A tyrosine on a beta strand of the bacterial large ribosomal subunit protein uL18 offered this nanobody both a ring to lean on and a hydroxyl for hydrogen bonding. No affinity measurements underlie what follows: the structures and outcomes are all predictions.

Target: MRADAKRAARVRRHGRVRKKVSGTADRPRLAVYRSNRHIYAQLVDDGAARTLASASDLALAEGDKKVRAKQVGATLAERARAAGVDRAVFDRGGRLYHGRVKELADGAREGGLHI

Starting nanobody: QVQLVESGGGLVQAGGSLRLSCAASGYTSSIELVGWFRQAPGKEREGVAAMFIQTGGTLYADSVKGRFTISRDKGKNTVYLQMDSLKPEDTATYYCAAITSSSRDGEFQHWGQGTQVTVSS

Numbering ran sequentially along each chain. The nanobody's Glu32, Leu33, Phe52 and Ile99 surrounded that tyrosine, target Tyr33. CDR2 lay along the target strand bearing Thr51, while CDR3 met target Arg34. Each design was compared with the reference, the best design so far, and all substitutions were in the nanobody.

The first design changed glycine 56 to serine and serine 102 to glycine, and it ranked lower. Neither new residue held a steady contact, and CDR2 neighbours Thr55 and Gly57 lost backbone hydrogen bonds to target Thr51. The loop may have needed glycine's flexibility at 56.

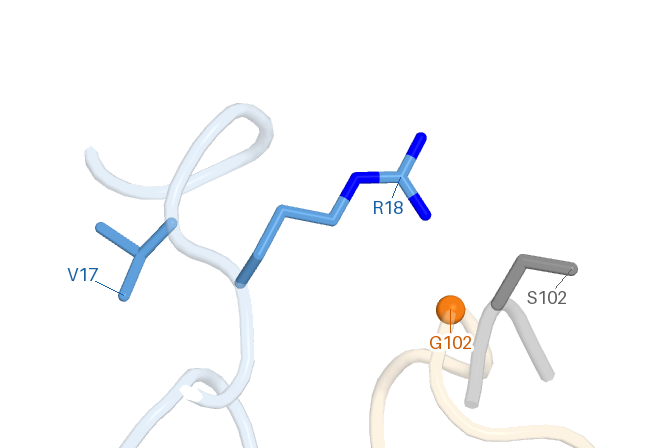
Serine 102 to glycine near target Val17 and Arg18, with the old side chain gray, the new one orange and target residues blue. Dashes in these pictures mark polar contacts in a single prediction; the discussion ignores those that don't recur across predictions.

Phenylalanine 52 to alanine with glycine 57 to tyrosine brought a large predicted loss. The CDR2 phenylalanine had rested against target Tyr33, Gln42 and Ser54, whereas alanine only grazed Gln42. Tyr57 reached target Thr51 and Ser54, but apparently could not compensate.

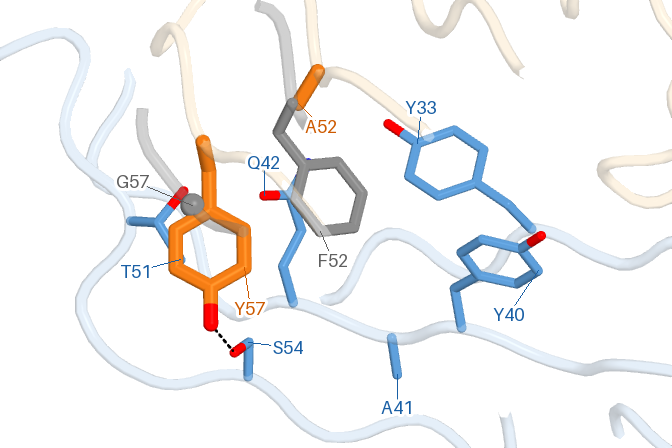
Phenylalanine 52 to alanine and glycine 57 to tyrosine, with target Tyr33, Gln42, Thr51 and Ser54.

Changing phenylalanine 52 to proline and phenylalanine 108 to isoleucine was predicted to be very harmful. No reliable binding arrangement emerged. Both rings were gone, including the one in CDR3 that had covered target Arg34, Ser35 and Tyr40.

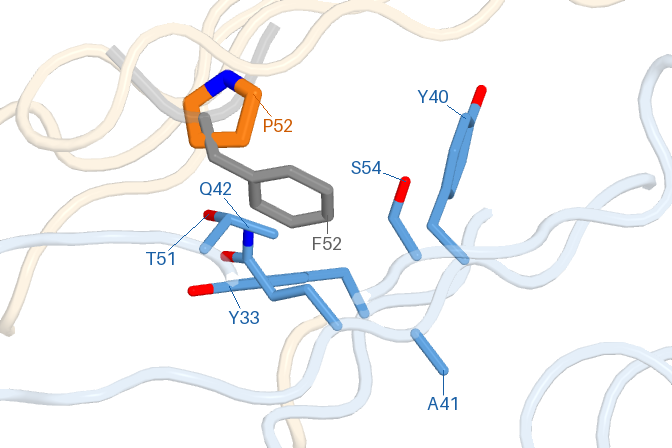
Phenylalanine 52 to proline, with target Tyr33, Gln42 and Ser54.

A design combining glutamate 32 to leucine, phenylalanine 52 to leucine and phenylalanine 108 to tryptophan ranked far lower. Its placement was uncertain. Leucine could not have kept the hydrogen bond from CDR1's Glu32 to target Tyr33, though any of the substitutions might have been responsible.

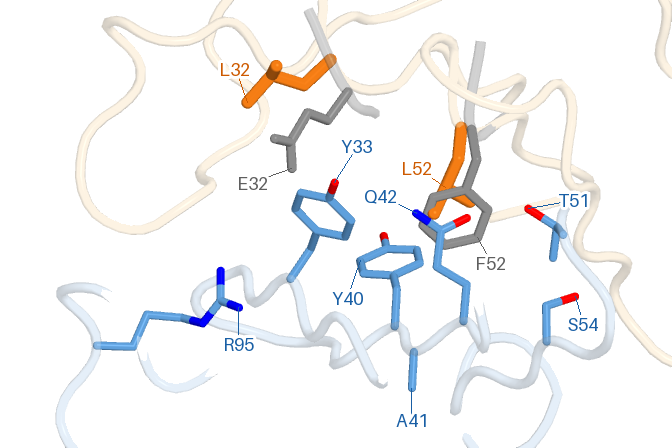
Phenylalanine 52 to leucine and glutamate 32 to leucine, with target Tyr33, Tyr40 and Gln42.

With leucine 33 to asparagine and aspartate 105 to serine, the modelled interface deteriorated sharply. Asn33 still touched target Tyr33 and Tyr40, and Ser105 kept the backbone hydrogen bond to target Arg34. However, the nanobody's Glu32 lost hold of Tyr33, perhaps because a polar neighbour unsettled CDR1.

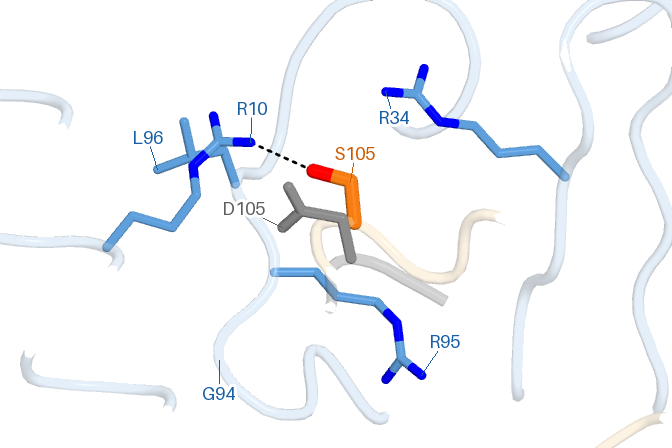
Aspartate 105 to serine, with target Arg10, Arg34 and Arg95.

Phenylalanine 52 to glutamate plus glutamate 107 to aspartate was expected to give a much weaker binder. It could not be positioned with confidence. A charge replaced a packed ring, and the shorter acid may have strained CDR3's salt bridge with target Arg34.

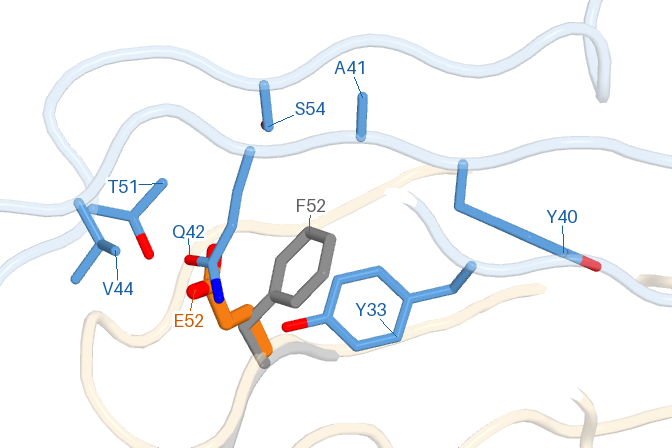
Phenylalanine 52 to glutamate, laid onto the earlier pose, with target Tyr33, Gln42 and Ser54.

Threonine 55 to serine, isoleucine 99 to leucine and serine 101 to asparagine produced a predicted gain and became the reference. Ser55 kept the hydrogen bonds to target Gln42 and Thr51 but lost packing on Val44 and Ala49. Leu99 still met target Tyr33, and Asn101 had no lasting partner. New backbone hydrogen bonds, from nanobody Gly47 to target Leu58 and nanobody Thr58 to target Ser54, may have helped, although no substitution could be credited alone.

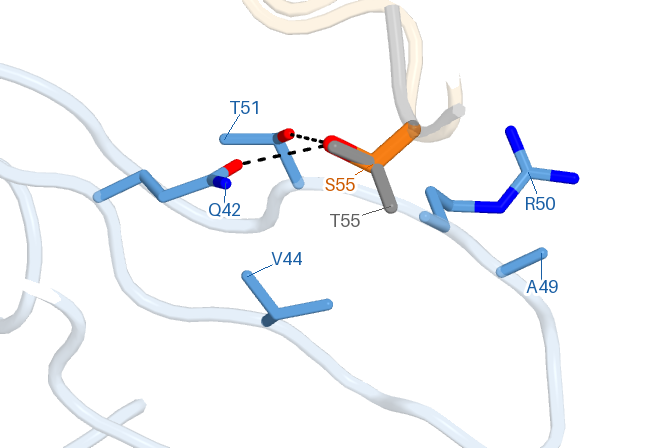
Threonine 55 to serine, with target Gln42, Val44, Ala49 and Thr51.

Glutamate 32 to tryptophan, phenylalanine 52 to leucine and phenylalanine 108 to tyrosine together ranked far below this reference. No dependable pose was found. The design gave up the acid bonded to target Tyr33 and the ring lying across target Tyr33, Ala41 and Gln42.

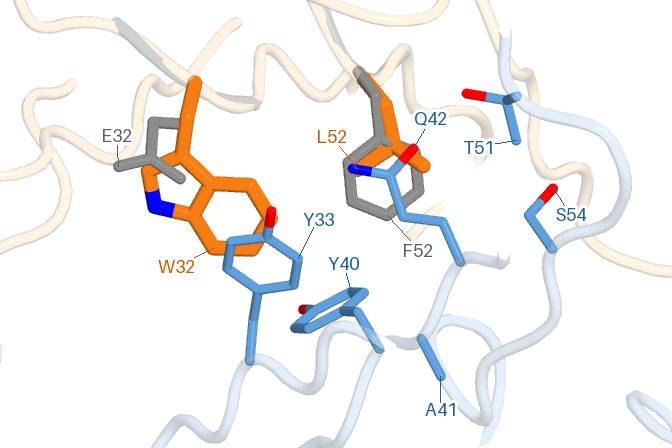
Phenylalanine 52 to leucine and glutamate 32 to tryptophan, laid onto the earlier pose, with target Tyr33, Ala41 and Gln42.

In CDR3, arginine 104 to aspartate with glycine 106 to asparagine was predicted to be helpful, and both were carried forward. Glycine had only brushed the target, whereas Asn106 packed against its Tyr33 and Arg34. Position 104 made no steady contact either way, but a negative charge plausibly suited this arginine-rich surface.

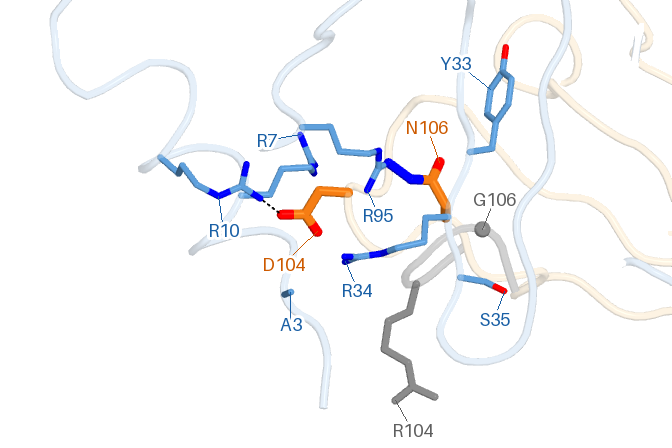
Glycine 106 to asparagine and arginine 104 to aspartate, with target Arg7, Arg10, Tyr33 and Arg34.

Pairing phenylalanine 52 to leucine with leucine 59 to asparagine led to a large predicted loss. The complex could not be modelled reliably. Leu59 had covered target Ser54, Ala55 and Ser56, so CDR2 lost hydrophobic surface at both positions.

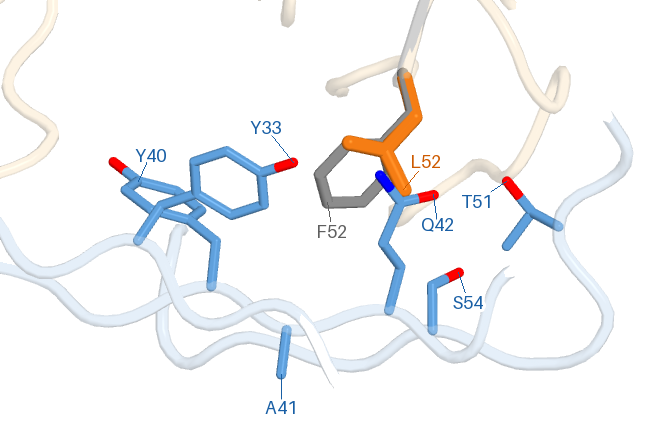
Phenylalanine 52 to leucine, laid onto the earlier pose, with target Tyr33, Ala41, Gln42 and Ser54.

Phenylalanine 52 to histidine with aspartate 104 to proline ranked much lower. The binding mode was unresolved. Histidine's smaller, more polar ring may have filled the space beside target Tyr33 poorly, or proline may have distorted CDR3.

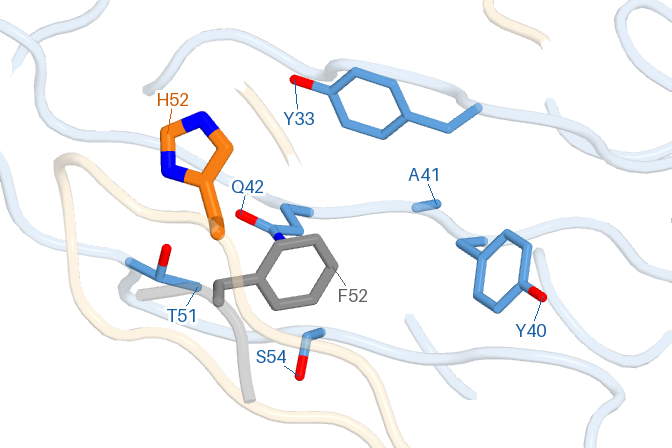
Phenylalanine 52 to histidine, with target Tyr33, Ala41 and Gln42.

The modelled interface deteriorated greatly with alanine 50 to tyrosine, glycine 56 to aspartate and phenylalanine 108 to serine. In CDR2, Tyr50 reached target Tyr40 and Leu58, while Asp56 found no partner. Ser108 abandoned the same Tyr40. The nanobody shifted and its Ser55 lost backbone bonds to target Thr51, so new contacts came at the cost of established ones.

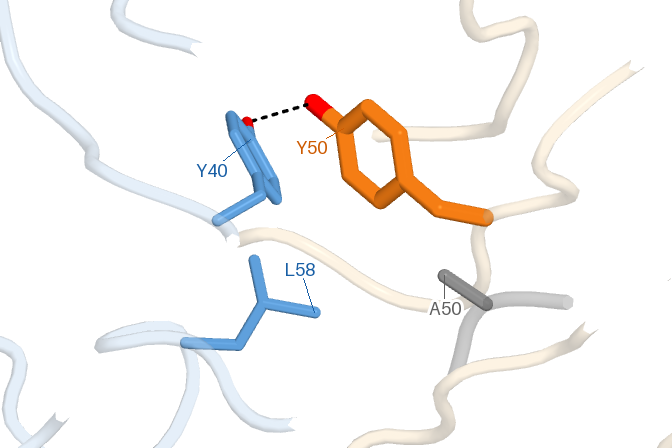
Alanine 50 to tyrosine, with target Tyr40 and Leu58.

Alanine 50 to glutamine, serine 55 to glycine and serine 102 to glycine were together predicted to be very harmful. Gln50 pressed against target Tyr40 and Leu58, and the pose moved. Gly55, lacking a hydroxyl, exchanged the bonds to target Gln42 and Thr51 for a backbone bond to Ala49. Position 102 stayed unengaged.

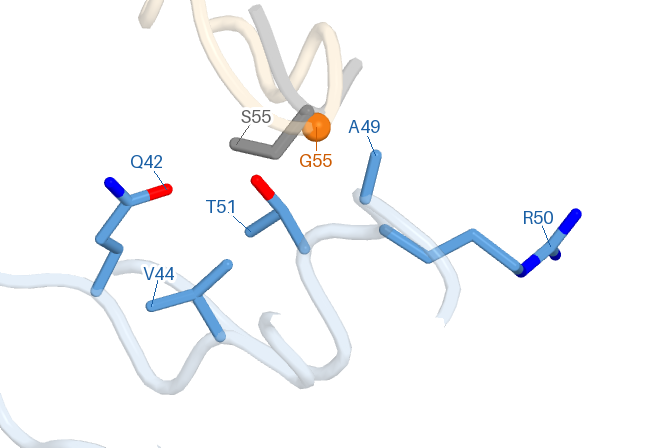
Serine 55 to glycine, with target Gln42, Ala49 and Thr51.

Serine 55 to threonine with asparagine 106 to alanine was expected to make a stronger binder, and became the reference. The restored threonine kept the hydrogen bonds and regained packing on target Ala49. Ala106 stayed against target Tyr33 and formed a backbone hydrogen bond with Arg34. Either could have outweighed a bond lost between nanobody Glu107 and target Asn36.

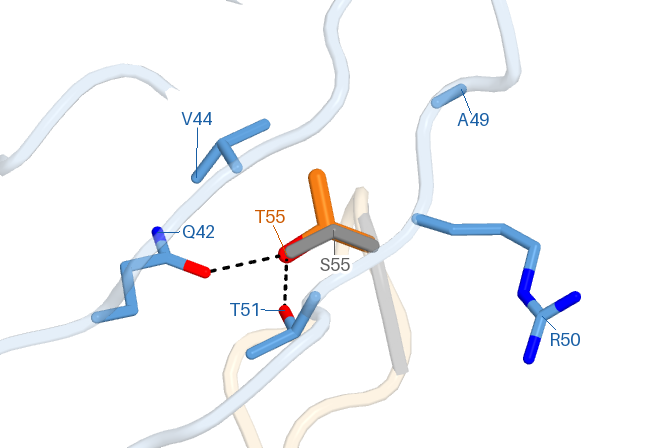
Serine 55 to threonine, with target Gln42, Ala49, Arg50 and Thr51.

Alanine 50 to serine with leucine 99 to phenylalanine ranked far lower. Leu99 had by now settled on target Tyr40, but Phe99 met Tyr33 and Arg34 instead, while Ser50 touched Tyr40. The nanobody moved, possibly to accommodate the ring, and its Thr55 lost the hydrogen bond to target Gln42.

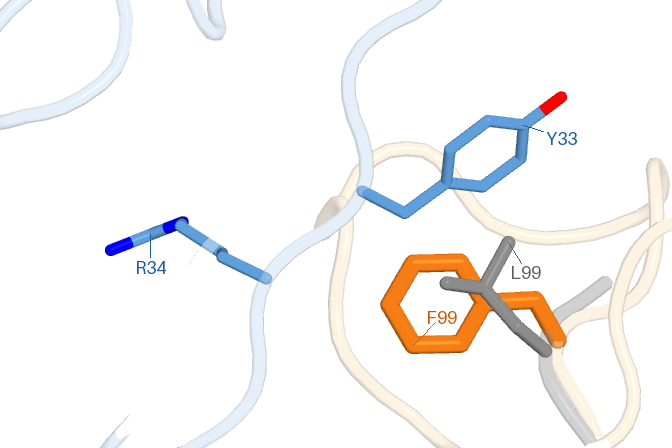
Leucine 99 to phenylalanine, with the old binder laid onto the new pose beside target Tyr33 and Arg34.

Phenylalanine 52 to tyrosine with aspartate 105 to tryptophan gave a predicted loss. Tyr52 kept target Tyr33 and Gln42 and hydrogen-bonded to the Ala41 backbone, but lost Ser54. Nanobody Thr55 also lost a backbone bond to target Thr51, suggesting that the added hydroxyl disturbed a close fit. Trp105, like the aspartate, scarcely reached target Arg34.

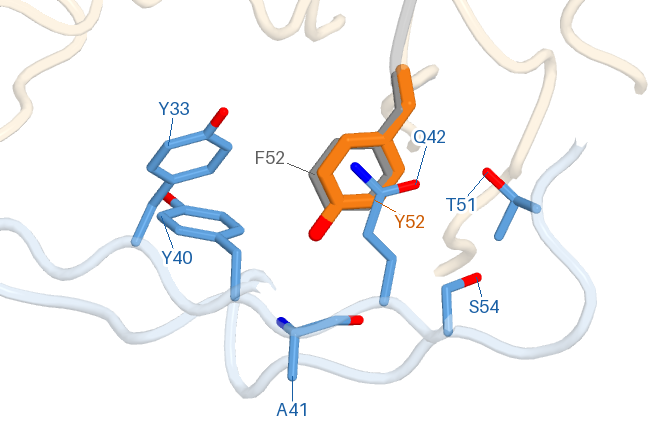
Phenylalanine 52 to tyrosine, with target Tyr33, Ala41, Gln42 and Ser54.

The best design overall was the reference containing Ala106, which ranked far higher than the start and had a confidently modelled interface. Its net substitutions all lay in CDR3: isoleucine 99 to leucine, serine 101 to asparagine, arginine 104 to aspartate and glycine 106 to alanine.

Final nanobody: QVQLVESGGGLVQAGGSLRLSCAASGYTSSIELVGWFRQAPGKEREGVAAMFIQTGGTLYADSVKGRFTISRDKGKNTVYLQMDSLKPEDTATYYCAALTNSSDDAEFQHWGQGTQVTVSS

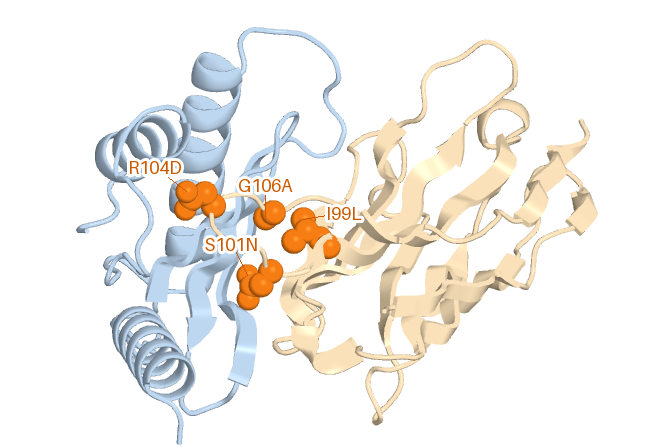
The final complex, with the target pale blue, the nanobody pale orange and side chains that differ from the start as orange spheres.

For this target, the predictions favored a nanobody with phenylalanine at 52, spanning target Tyr33, Ala41, Gln42 and Ser54. Every design replacing it ranked lower, tyrosine least severely, though each carried other substitutions. They also favored a small hydroxyl side chain at 55 for target Gln42 and Thr51, with glycines at 56 and 57 in a loop that bonded to Thr51 through its backbone.

Around that core, the preferred designs used Glu32 to hydrogen-bond with target Tyr33, hydrophobic Leu33, Leu99 and Phe108 against target Tyr40, and Leu59 over target Ser54 to Ser56. In CDR3 they had alanine or asparagine at 106 beside target Arg34, and an acid at 104. The predictions argued against enlarging Ala50, which always accompanied a shifted pose, against polar replacements for the hydrophobic contacts, and against gaining contacts at the expense of CDR2's hydrogen bonds.